# Binding a VOC domain-containing protein with a minibinder

A cysteine lay midway along a short strand of the target, a VOC domain-containing protein, with two hydrophobic residues before it and two aspartates after it. That strand, a neighbouring helix and a loop formed the site for a 78-residue helical minibinder. All complexes described here were modelled, and every binding outcome is a prediction rather than a measurement.

Target sequence: MTGFADHRRIATITLVVADYDEAIAWYVGKLGFVLCDDIELGDGKRWVTVTPAVGQGPRLLLAEALDDVQKSRVGDQTGGRVVLFLETDDFARDHATMLENGVEFHETPRHEPYGTVAVFADLYGNLWDLIEPKR

Starting binder: GLDEVERWLAELQREVQKRYEGDEEAQELIRILFKLLKRQIRKAKAKDLSPEEERRAAREMTKLILEYTRNLIRNLDQ

A model of the two together, with the target as the first chain:
Amino acid sequence: MTGFADHRRIATITLVVADYDEAIAWYVGKLGFVLCDDIELGDGKRWVTVTPAVGQGPRLLLAEALDDVQKSRVGDQTGGRVVLFLETDDFARDHATMLENGVEFHETPRHEPYGTVAVFADLYGNLWDLIEPKR
Amino acid sequence: GLDEVERWLAELQREVQKRYEGDEEAQELIRILFKLLKRQIRKAKAKDLSPEEERRAAREMTKLILEYTRNLIRNLDQ
Repeated sequence: MTGFADHRRIATITLVVADYDEAIAWYVGKLGFVLCDDIELGDGKRWVTVTPAVGQGPRLLLAEALDDVQKSRVGDQTGGRVVLFLETDDFARDHATMLENGVEFHETPRHEPYGTVAVFADLYGNLWDLIEPKR
Repeated sequence: GLDEVERWLAELQREVQKRYEGDEEAQELIRILFKLLKRQIRKAKAKDLSPEEERRAAREMTKLILEYTRNLIRNLDQ
């Protein structure tokens, strides 16, 4: 009988991208993410991960699309739903910086009982929430 | 030029590595970032650029290097 251990975690979440270096430039340059891995796997394939904060939460795997099915999902990974939630400790600071960097926000900030939130799009049109939870 | 940017990048890497001496996780992240940055410069140098195009590429590369390095340092210092 095998049971699950309590200390498991989601370590990596995949995002399909059109080009490794293009996606790195956007996530590192526009969102201030840190490049955590960039490992050659052969035949032009790479293991590329980024994170908003070293040592916290999961890493985002930037996976270059290999076939037509994967290419069709670039920018449309969740069919128009928010794909991921970027949590911040200071919404006003990060929202202002992201606007200055040219990040496309699809709404003005909303002040909800659970926090301050606004939807933004990445370079491919994947939707994210920027959210500062209410404490 | 791009040759000057490349020489400056090597100096910058040494300075950042000295700042985090003894922090092996930081050293690995620095090596990964600077490997990417070196690859970007080599790609730009491989193009057949006019003198004006090269000056523009060098300015853009300098901005990118500074932005990426600042983001890494900010993250490491938290």

The binder met the site with its second and third helices. Each mutant was made from, and compared with, the best design so far, called the template.

## L29N + N75P

After L29N + N75P, the predicted affinity was lower. Binder L29 had rested against target C36 and V54, while binder N75 touched target V34 and hydrogen-bonded to the backbone of P52 and V54. The mutant could not be placed reliably. Either a polar group at a hydrophobic contact or a proline in a helix might have been responsible.

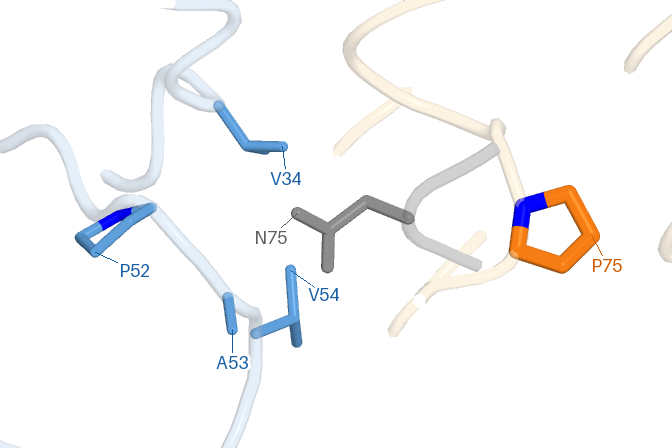
N75P, overlaid on the earlier pose near target V34, P52, A53 and V54, with the old side chain gray, the new one orange and target residues blue. Only one of the repeated predictions is pictured each time, with dashes for its possible hydrogen bonds; a bond that most other predictions lack is treated as absent in the text.

## N75F

The short version for N75F: worse predicted binding. Phenylalanine lacks the amide that bonded to the target loop, and it is much bulkier. No dependable pose emerged, so both explanations remained inferences.

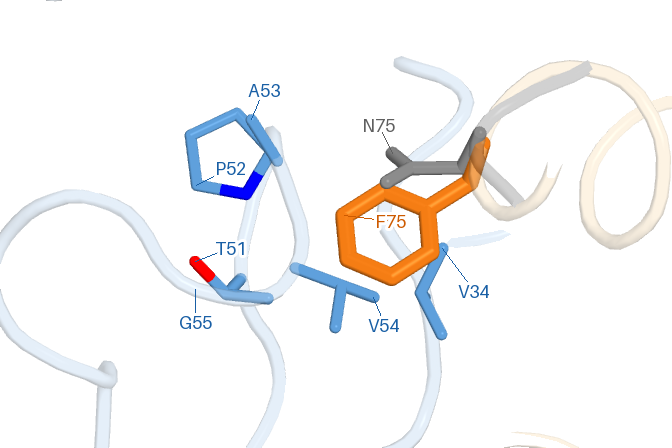
N75F, overlaid on the earlier pose near target V34 and T51 through G55.

## K43M

The predicted effect of K43M was neutral. The binder's lysine had formed a salt bridge with target D21, which methionine only grazed. Binder R39 also lost its bridge to target D38. Neither pairing seemed essential, and the template kept K43.

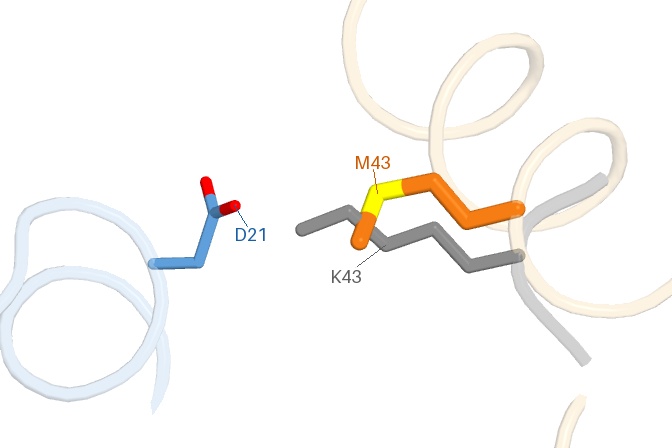
K43M beside target D21.

## N75T

With N75T, binding was expected to decrease, and the pose was uncertain. Threonine is small and polar, so bulk alone could not account for the losses at this position. Its shorter side chain probably could not reproduce asparagine's bonds to the target loop.

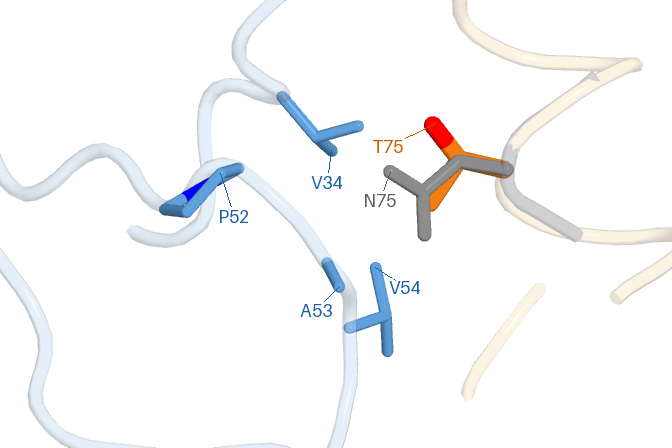
N75T, overlaid on the earlier pose near target V34, P52, A53 and V54.

## E67L + L72I

After E67L + L72I, the computed affinity was lower. Binder E67 had lain against target G29, and binder L72 against target V34. One mutation removed a charge and the other moved a branch closer to the backbone, but without a trustworthy pose neither could be singled out.

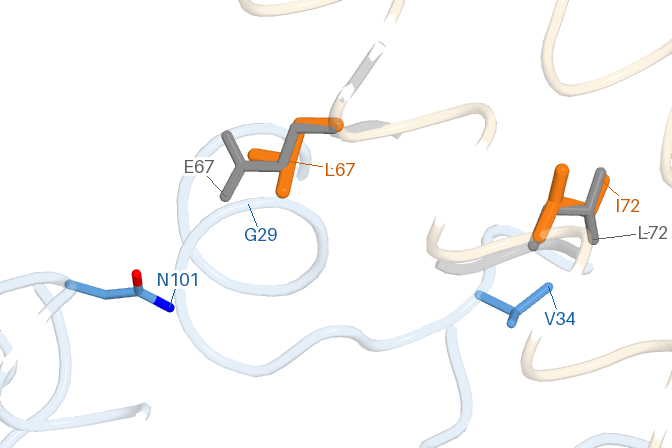
E67L + L72I, overlaid on the earlier pose with target G29, V34 and N101.

## L29E

For L29E, the short version was weaker predicted binding. The model found no convincing placement. Glutamate would bring a charge to the hydrophobic contact with target C36 and V54, plausibly an expensive place to shed its water.

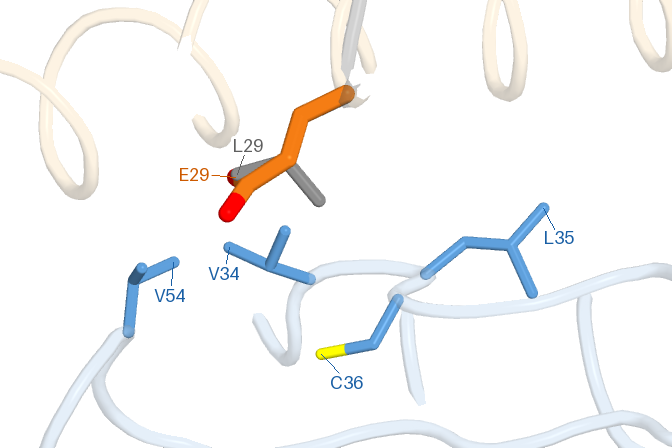
L29E, overlaid on the earlier pose near target V34, L35, C36 and V54.

## L36Y

The predicted effect of L36Y was a large improvement. Tyrosine kept leucine's contacts with target I24 and L35, reached D21 as well, and hydrogen-bonded to its backbone. The ring apparently preserved the hydrophobic fit while the hydroxyl added a polar anchor, although binder E67 lost touch with target G29. This mutant became the template.

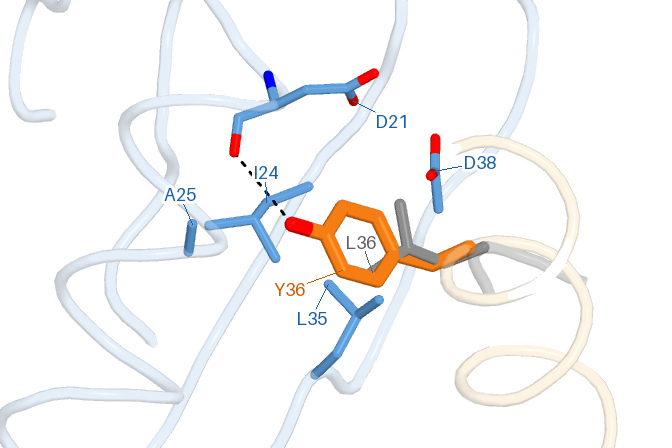
L36Y among target D21, I24, A25, L35 and D38.

## K35M

With K35M, binding was expected to stay level. The binder's lysine had only brushed target E40, and methionine made no lasting contact, so there was probably little to lose. The template retained K35.

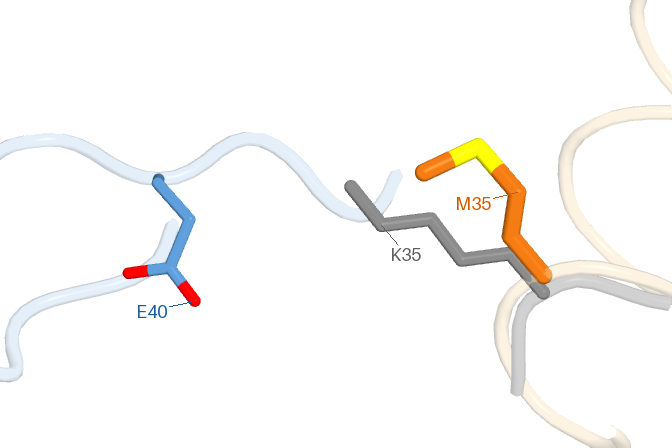
K35M near target E40.

## R39H

After R39H, the modelled affinity was lower. The binder's arginine had formed salt bridges with target D21 and D38, despite the nearby positive charge of target R46. Histidine, shorter and mostly uncharged, held no contact. Binder Y36 also lost its hold on target D21, and binder Y68 its bond to the backbone of target A25. A new bond from binder N71 to the backbone of target V28 apparently did not compensate.

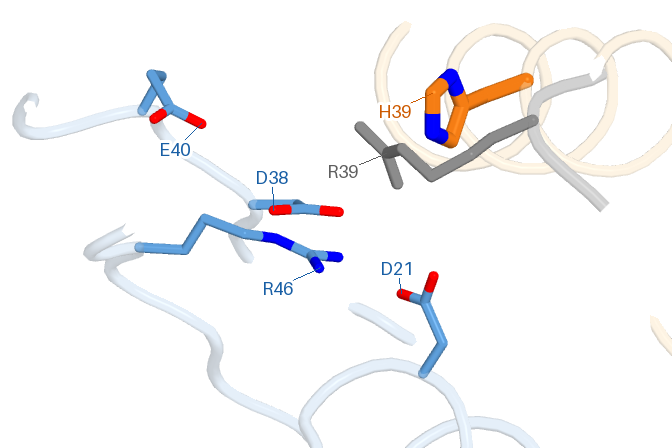
R39H near target D21, D38, E40 and R46.

## E28R + I32V

In short, E28R + I32V was predicted to bind better. Binder E28 had made no persistent contact, whereas arginine formed a salt bridge with target D37 and hydrogen-bonded to the backbone of C36, despite approaching target R59. Valine kept isoleucine's contacts with target L35 and D37 and added C36. Binder R39 lost its bridge to target D21.

A positive charge plausibly suited this acidic stretch, but neither mutation was tested alone. Both entered the template.

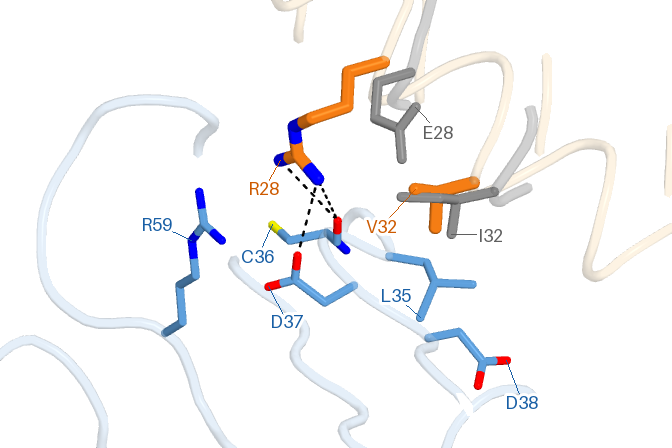
E28R + I32V beside target L35, C36, D37, D38 and R59.

## L29T + N71L

The predicted effect of L29T + N71L was a large reduction in binding. Threonine only skimmed target V34, L35 and V54, where leucine had sat against C36 and V54. At binder position 71, leucine still touched target G32 but lacked asparagine's bonds to the backbone of G32 and F33. Binder Y68 also lost its bond to target A25. Lost packing and lost hydrogen bonds could both have contributed.

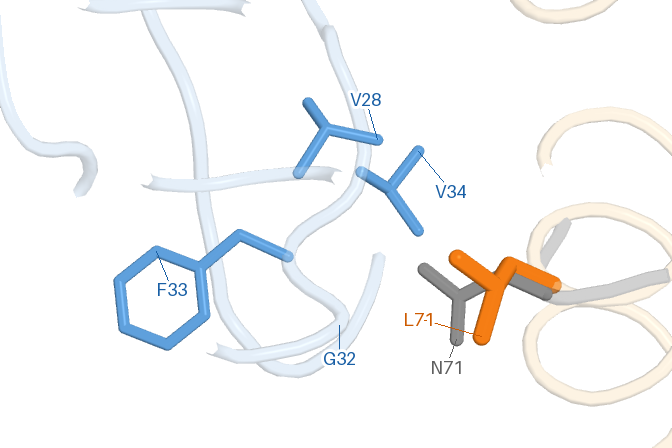
N71L near target V28, G32, F33 and V34.

## S50T

With S50T, binding was expected to remain unchanged. This position lay in a binder loop, and neither side chain engaged the target. The template kept serine.

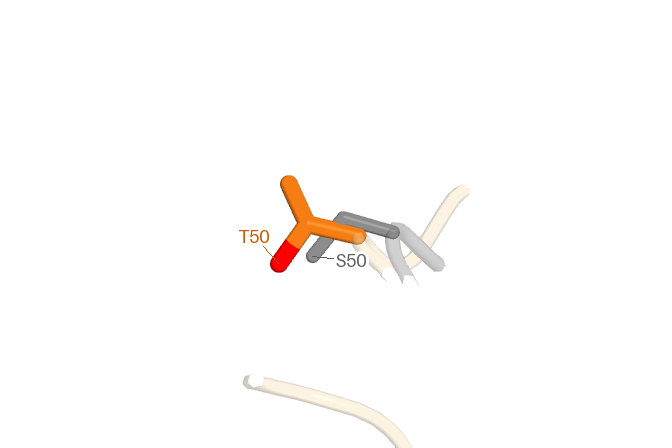
S50T, with no target residue close enough to be drawn.

## T69V + N75V

After T69V + N75V, the predicted affinity was lower. Binder position 69 had no stable target contact before or after. Valine at 75 still touched target V34 and V54 but lost A53 and the bonds to the loop backbone, while binder R74 gained a bond to the backbone of target G32. The earlier single mutants made N75V the likelier cause, though T69V could not be excluded.

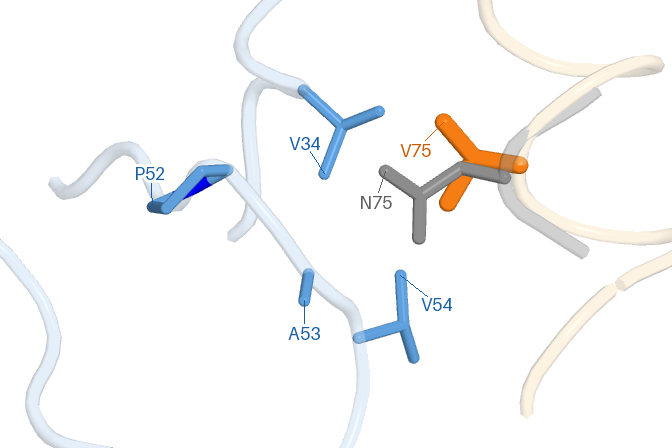
N75V near target V34, P52, A53 and V54.

## Q40Y + Y68K

The short version for Q40Y + Y68K: much worse predicted binding. Binder Q40 had hydrogen-bonded to target D21, whereas tyrosine there made no sustained contact. At 68, lysine still touched target V28 but lost G29 and the bond to the A25 backbone. Binder R39 regained its bridge to target D21. Either a poorly accommodated ring or a charge beside valine might have explained the drop.

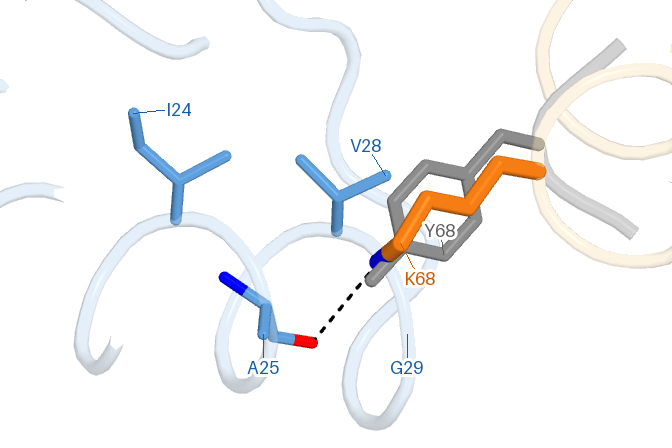
Y68K near target I24, A25, V28 and G29.

## Y68T

The predicted effect of Y68T was an improvement. Like lysine, threonine kept only the contact with target V28, so losing tyrosine's other contacts was not necessarily harmful. Binder L29 gained target V34, and binder Y36 bonded to the backbone of target A25.

Against that, binder N71 lost its bonds to target G32 and F33, binder N75 lost side-on contact with target V54, and binder K63 approached the like-charged target K30. A small, uncharged residue may have let the helices settle better, though the contacts alone did not establish this. Y68T joined the template.

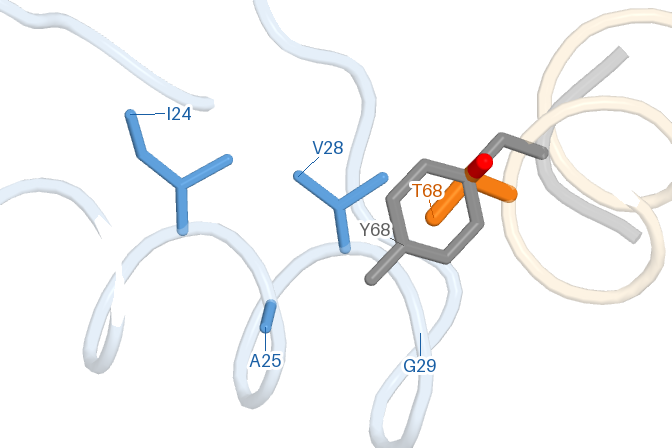
Y68T near target I24, A25, V28 and G29.

## Q40L

With Q40L, binding was expected to stay about level. Leucine still lay against target D21 without glutamine's hydrogen bond, and binder K63 no longer sat close to target K30. The bond appeared dispensable, and the template kept Q40.

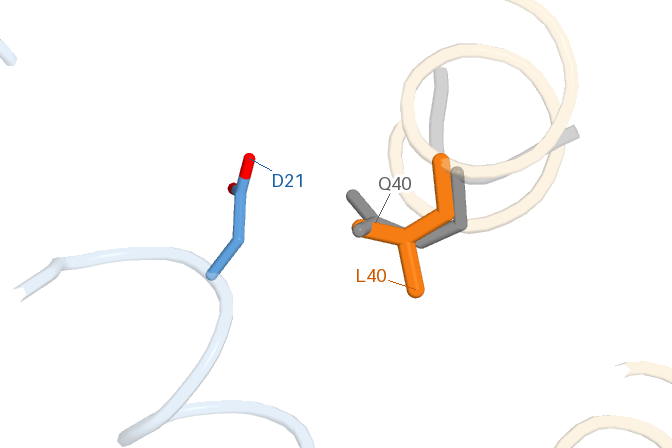
Q40L beside target D21.

## The resulting design

The best design carried E28R + I32V + L36Y + Y68T. It had a confidently modelled interface and was predicted to bind far better than the starting binder.

Final sequence: GLDEVERWLAELQREVQKRYEGDEEAQRLIRVLFKYLKRQIRKAKAKDLSPEEERRAAREMTKLILETTRNLIRNLDQ

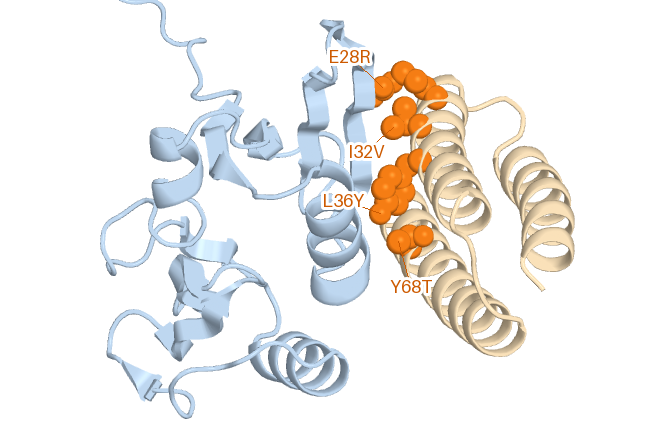
The final complex, with the target pale blue, the binder pale orange and side chains that differ from the start as orange spheres.

## What the target wanted

The predictions favored a hydrophobic centre, with binder L29, V32 and L72 covering target V34, L35, C36 and V54. Tyrosine at binder position 36 gave the largest gain from a single mutation, combining contact with target I24 and L35 with bonds to the helix backbone. Beside target V28, they favored a small, uncharged threonine at binder position 68.

Around that centre, they favored asparagine at binder position 75 for the target's loop backbone, and less certainly at 71. Arginine suited the acidic stretch at binder position 39 and, in combination with V32, at 28. Binder positions 35, 40, 43 and 50 each tolerated a substitution without gain.

The changes to avoid were polar or charged residues at binder position 29, replacement of N75, and histidine at 39. The pairs E67L + L72I and Q40Y + Y68K were also disfavored, although their individual mutations were never separated.